User: A phenylalanine beside an arginine, on a loop of the SinR-like protein, marks the site for this minibinder.

Target sequence: MSVYAITYDLKKPNQDYDDLNEKIKSLGAYSKRFDSFWLVDSSLSASEIRDKLKKEIDSDDSLLVIETKKHWASFNLAEGACKWLKSESRTF

Starting binder: MQEQDWSPEEMLQIFISTMLSALMSDPERRQRRRAEFQAEIQEVKREVAGEGDPEAREALWARFFRRLHKQFLRWLAEEAEEEERRRSH

Structure prediction before any mutation:
Amino acid sequence: MSVYAITYDLKKPNQDYDDLNEKIKSLGAYSKRFDSFWLVDSSLSASEIRDKLKKEIDSDDSLLVIETKKHWASFNLAEGACKWLKSESRTF
Amino acid sequence: MQEQDWSPEEMLQIFISTMLSALMSDPERRQRRRAEFQAEIQEVKREVAGEGDPEAREALWARFFRRLHKQFLRWLAEEAEEEERRRSH
Repeated sequence: MSVYAITYDLKKPNQDYDDLNEKIKSLGAYSKRFDSFWLVDSSLSASEIRDKLKKEIDSDDSLLVIETKKHWASFNLAEGACKWLKSESRTF
Repeated sequence: MQEQDWSPEEMLQIFISTMLSALMSDPERRQRRRAEFQAEIQEVKREVAGEGDPEAREALWARFFRRLHKQFLRWLAEEAEEEERRRSH
């Protein structure tokens, strides 16, 4: 299980992106902000997530899936990273 | 219980740290950029503190994110193009 950052740039705003949103939510525990940025907890690889999600967007759209790392998460402890790390118990 | 309750600042911190790690291998440049973004976040926090309307508060955070998002995506596209050139020969 890893936490992934998912972000995208969709060329046609307000088009039918409900399928993309539902697909992202189906990956695991999630948080969405700023219209185009998600954090999801998933057992899939970054490539598997990319391949699933690219089916829901157009070829002109861009999609980025990056696995977050433990060492940079500890850099954020001063503000809100504690909440993020504490949610690691989400699997049980 | 699928949705997590993250603050906009928490999400931005994760976004910045993730993107800097992906784009900058030089630890000193990475730390300097991180410090610059932390100063910008403090400016946004001051603006938000002076705003009473929740939608306006969210808009201040979203405007900052959109600027960062474009900058990081541009840098990532440039890095991908450089990597492809090295590999195609």

How do they meet?

Advisor: The binder's first and third helices lie against that loop, at Arg33 and Phe34, and against nearby strands. All structures and outcomes here are computed predictions about the interface, not measurements.

User: What about histidine in place of the binder's Gln2, lysine in place of Glu3 and methionine in place of Leu76?

Advisor: The set is predicted to be neutral. Both loop positions release the target's Tyr30, while Met76 keeps the contact with its Leu64.

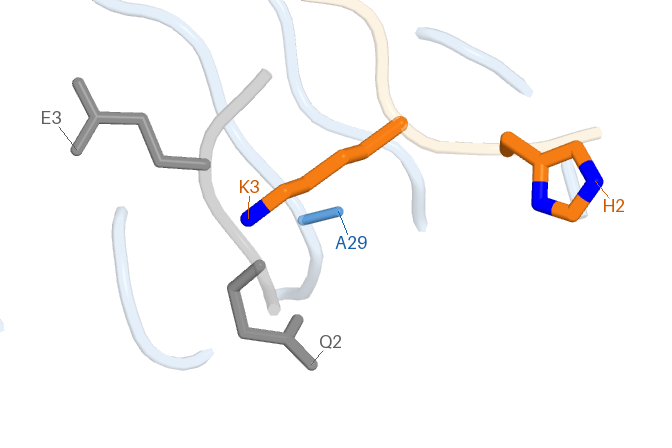
Histidine and lysine at positions 2 and 3 near target Ala29, with old side chains gray, new ones orange and target residues blue. Each close-up shows one of several predicted models, with close polar atoms joined by dashes; the text follows the consensus of the predictions, so the two can differ.

User: And tryptophan in place of Ala62, on the third helix?

Advisor: It is predicted to impair binding. Alanine only grazes the target's Phe34, and tryptophan yields no reliable pose, perhaps for lack of room.

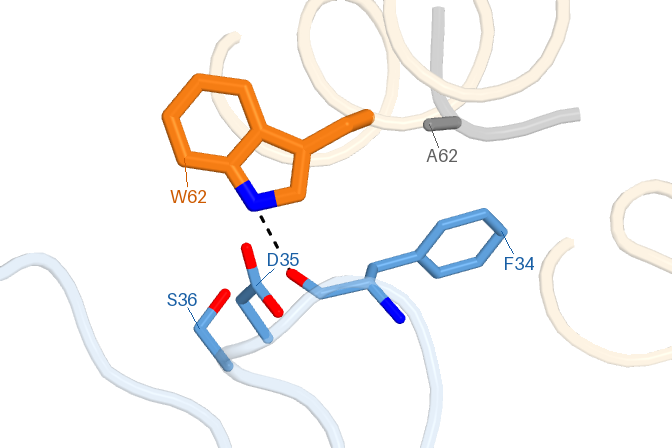
Tryptophan in place of Ala62, with target Phe34, Asp35 and Ser36.

User: Alanine in place of Pro8, histidine in place of Arg34 and methionine in place of Phe65?

Advisor: Predicted binding is about unchanged. Ala8 retains the target's Phe34 but drops its Arg33, and Met65 still covers its Phe34 and Phe37. Neither residue at binder position 34 makes lasting contact.

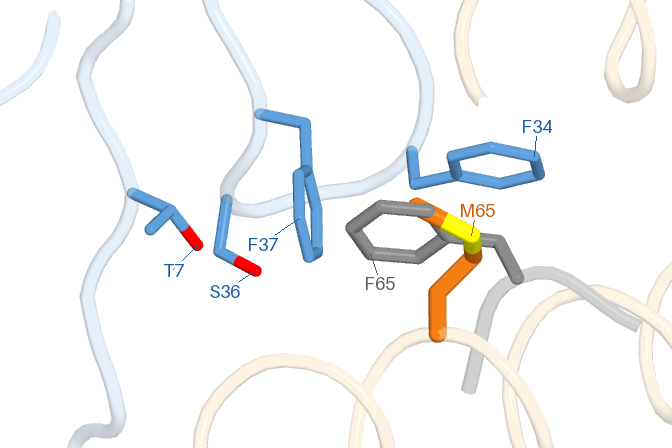
Methionine in place of Phe65, with target Phe34 and Phe37.

User: What does tryptophan in place of Leu73 do?

Advisor: It is predicted to improve binding greatly, and becomes part of the working design. From the third helix, leucine only brushes the target's Asp9. With tryptophan the pose shifts, and the broad ring spans the target's Thr7 to Asp9 and Ser62 to Leu64, apparently covering strand surface that leucine cannot reach.

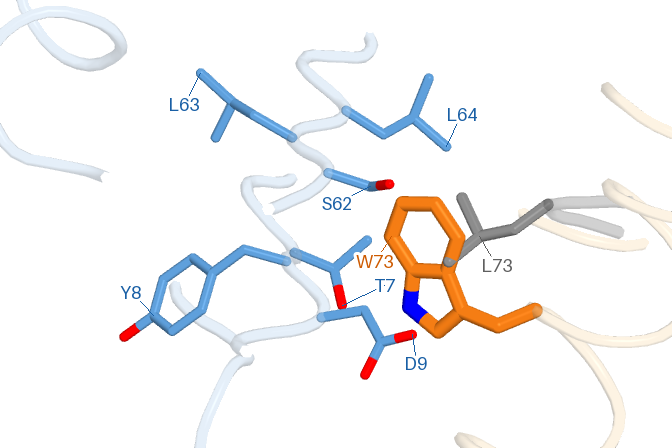
Tryptophan in place of Leu73, with target Thr7 to Asp9 and Ser62 to Leu64.

User: Tyrosine in place of Phe15, on the first helix?

Advisor: This mutation is predicted to be neutral. Either ring rests on the target's Phe37, so the added hydroxyl seems tolerated.

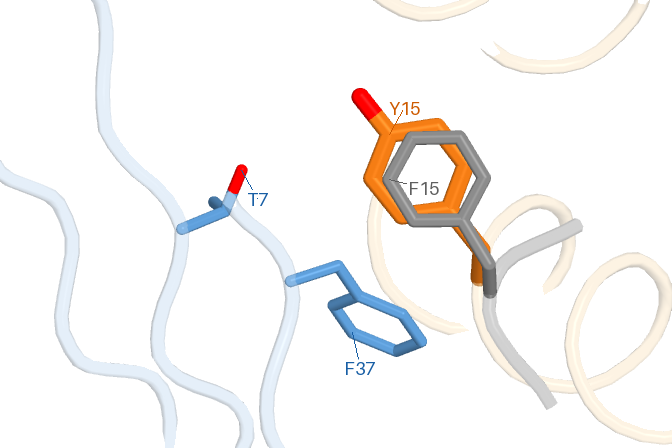
Tyrosine in place of Phe15, with target Thr7 and Phe37.

User: How about leucine in place of Phe65?

Advisor: That design is predicted to bind far more weakly. Phenylalanine touches both Phe34 and Phe37 of the target, leucine only Phe34. Since methionine reached both in a neutral round, reach may matter more than aromaticity.

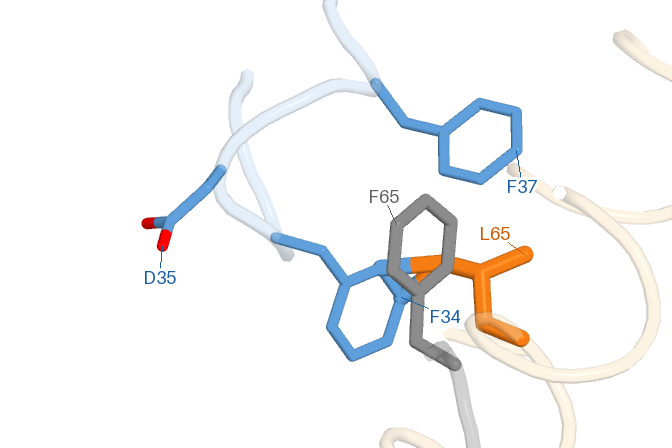
Leucine in place of Phe65, with target Phe34 and Phe37.

User: Arginine in place of Pro8, with asparagine in place of Phe15?

Advisor: Together they are predicted to be strongly deleterious, and no dependable pose emerges. Arginine would bring positive charge toward the target's Arg33, and asparagine removes the ring lying on its Phe37. Either could be responsible.

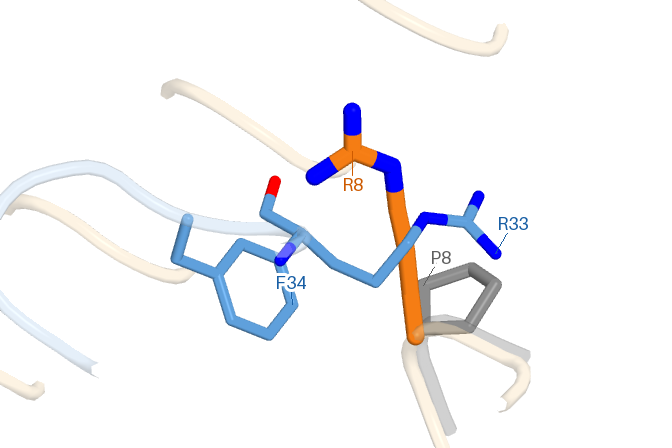
Arginine in place of Pro8, overlaid on the earlier pose, with target Arg33 and Phe34.

User: Arginine in place of Glu3, with glutamate in place of Leu12?

Advisor: The pair is expected to reduce affinity sharply, leaving the pose uncertain. Glu3 hardly meets the target's Tyr30, whereas Leu12 sits on its Phe34. A charge against that ring is a plausible cause, though not an isolated one.

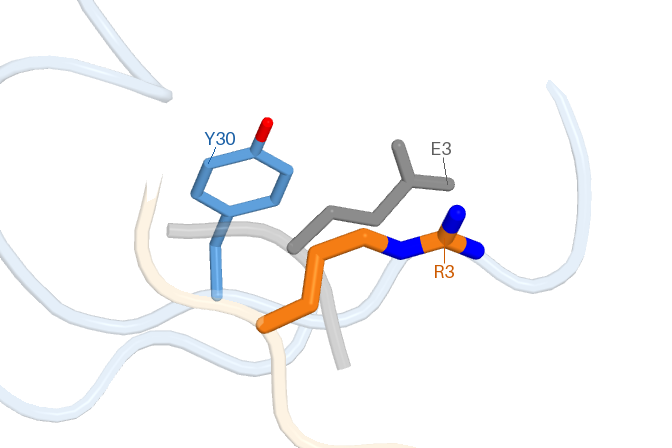
Arginine in place of Glu3, with target Tyr30.

User: Methionine in place of Gln2, and threonine in place of Trp73?

Advisor: This variant is predicted to bind much worse. Met2 loosens from the target's Tyr30, and little Thr73 merely skims its Asp9. Given the earlier single mutation at 73, the missing ring is the likelier cause.

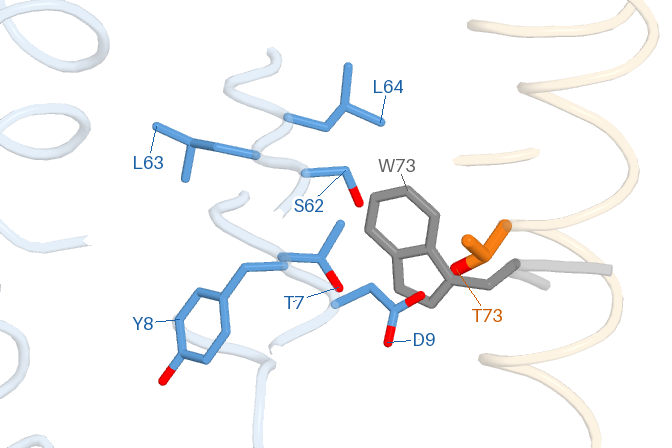
Threonine in place of Trp73, with target Thr7 to Asp9 and Ser62 to Leu64.

User: Aspartate in place of Ser7, and tyrosine in place of Arg34?

Advisor: The predicted effect is neutral. The old residues, on a loop and the second helix, scarcely reach the target's Arg33 and Asn76, and the new ones make no persistent contact.

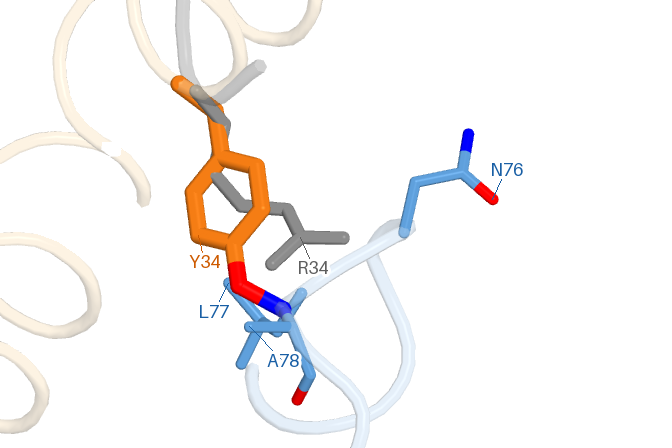
Tyrosine in place of Arg34, with target Asn76, Leu77 and Ala78.

User: Lysine in place of Glu10, plus methionine in place of Phe15?

Advisor: These first-helix mutations are predicted to impair binding. The pose moves, Lys10 picks up the target's Phe92, and Met15 stays on its Phe37. Losing the ring may matter, but this round cannot separate the two.

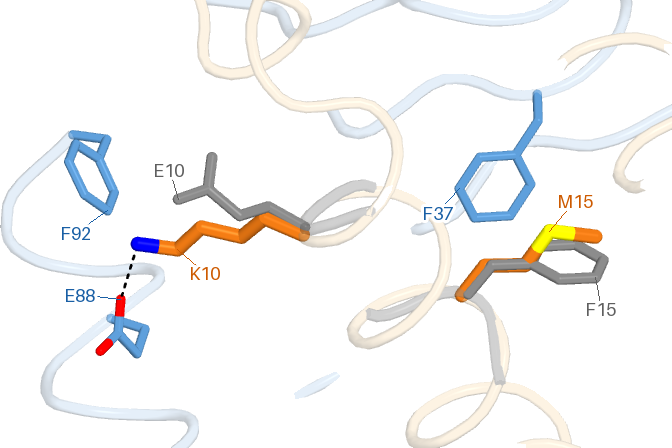
Lysine at 10 and methionine at 15, with target Phe37, Glu88 and Phe92.

User: Arginine in place of Gln4, serine in place of Asp5 and tyrosine in place of Leu76?

Advisor: Little change in affinity is expected. Arg4 gains backbone hydrogen bonds with the target's Tyr30 and Ser31, Ser5 grazes its Arg33, and Tyr76 makes no stable contact. The binder's Trp73 slips off the target's Leu63 and Leu64, possibly offsetting the gain.

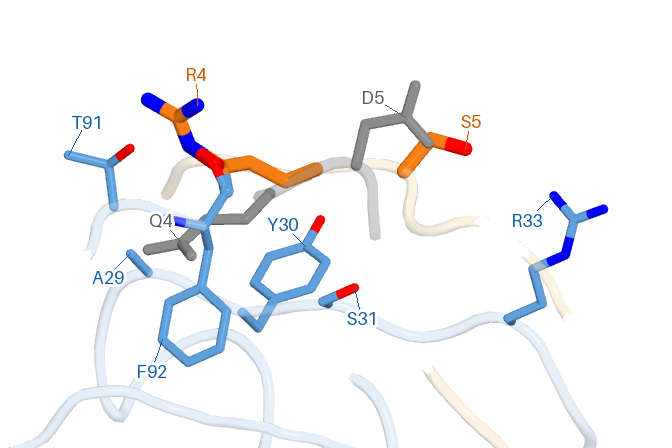
Arginine at 4 and serine at 5, with target Tyr30, Ser31 and Arg33.

User: Asparagine in place of Gln2, with leucine in place of Glu3?

Advisor: The two are predicted to be beneficial, and both join the working design. Asn2 eases off the target's Tyr30. Leu3, unlike the barely engaged glutamate, lies against its Ala29, Tyr30 and Ser31 and forms backbone hydrogen bonds there. A nonpolar side chain may settle this loop, although neither mutation is tested alone.

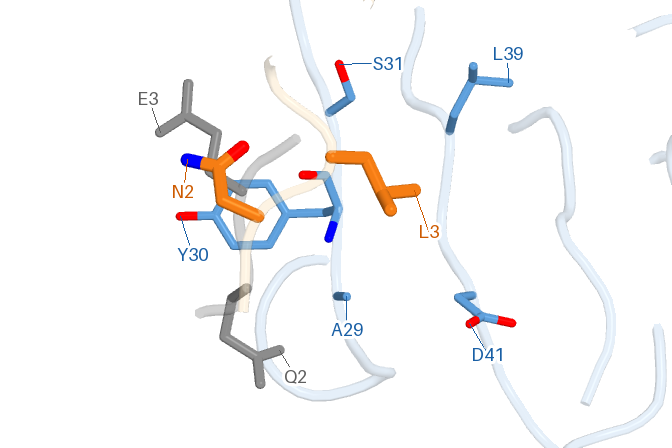
Asparagine at 2 and leucine at 3, with target Ala29, Tyr30 and Ser31.

User: Asparagine in place of Met1, aspartate in place of Pro8 and valine in place of Thr18?

Advisor: This design is predicted to bind more tightly, so all three carry forward. Asn1 gives up a backbone hydrogen bond with the target's Tyr30. Asp8 stays against its Phe34 and forms a salt bridge with its Arg33, which also gains the binder's Asp5 but loses Glu58. Valine swaps threonine's hydroxyl for a methyl, adding the target's Ala5 and Trp72 to the Ile66 contact. Charge pairing and nonpolar packing could both contribute.

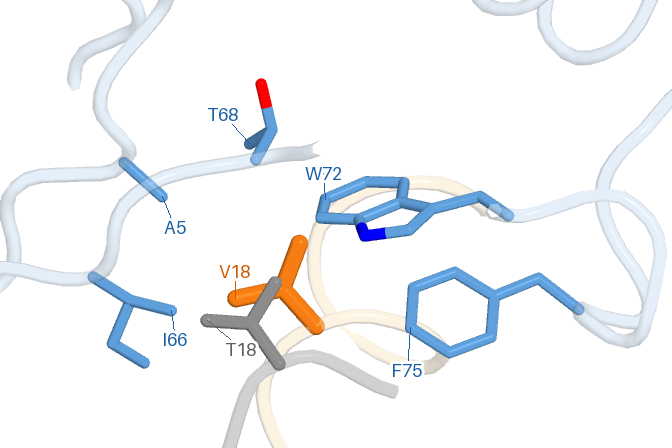
Valine in place of Thr18, with target Ala5, Ile66 and Trp72.

User: What about methionine in place of Phe15 by itself?

Advisor: It is predicted to bind worse. Methionine still meets the target's Phe37, perhaps less snugly than a flat ring, and the binder's Val18 loses the target's Ala5.

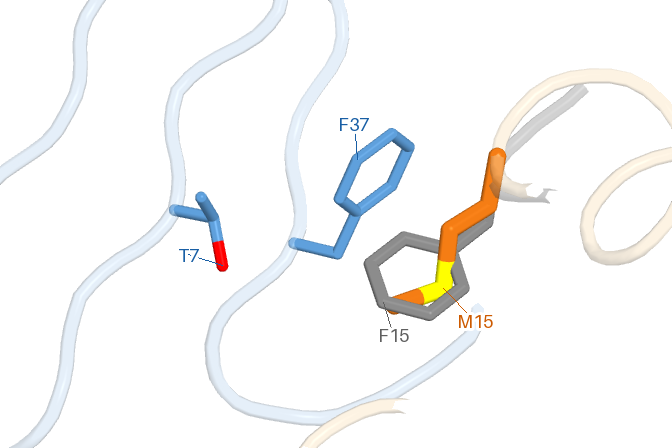
Methionine in place of Phe15, with target Thr7 and Phe37.

User: And leucine in place of Phe15?

Advisor: A large drop in affinity is predicted. Leucine also touches the target's Phe37, but the binder's Met11 loses the target's Lys32 and Phe34. With tyrosine tolerated, this position seems to need an aromatic ring.

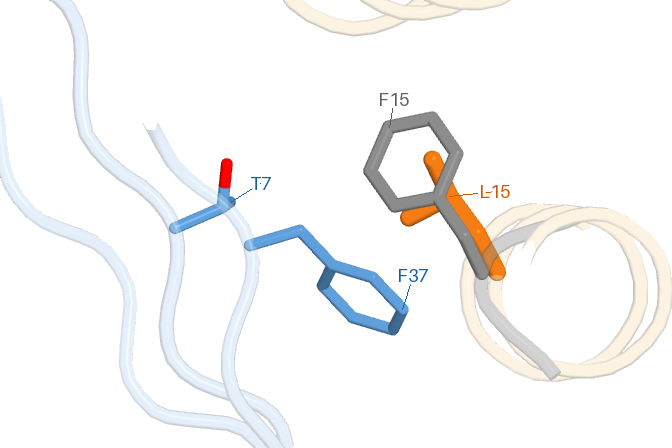
Leucine in place of Phe15, with target Thr7 and Phe37.

User: Which design comes out best?

Advisor: The working design, carrying Asn1, Asn2, Leu3, Asp8, Val18 and Trp73. It is predicted to bind far better than the start, with a confidently modelled interface.

Final binder: NNLQDWSDEEMLQIFISVMLSALMSDPERRQRRRAEFQAEIQEVKREVAGEGDPEAREALWARFFRRLHKQFWRWLAEEAEEEERRRSH

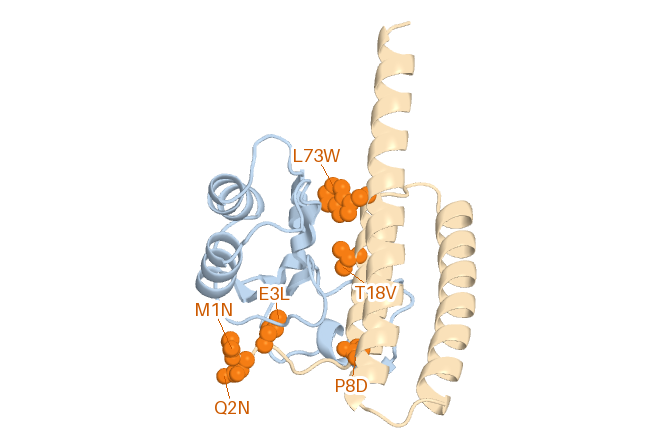
The final complex, with the target pale blue, the binder pale orange and mutated side chains as orange spheres.

User: So what does this target want from a binder?

Advisor: The predictions most clearly favor tryptophan at binder position 73, across the target's strands, an aromatic ring at 15, on its Phe37, and a side chain at 65 that reaches both its Phe34 and Phe37. The binder's Met11 and Leu12 add nonpolar packing around that Phe34. With evidence only from combined mutations, they also favor leucine at 3 by the target's Tyr30, aspartate at 8 facing its Arg33, and valine at 18 on its Ile66 and Trp72.

They argue against tryptophan at 62, leucine at 65, and small residues at 73 or nonaromatic ones at 15. Less certainly, they disfavor positive charge at 8 and negative charge at 12.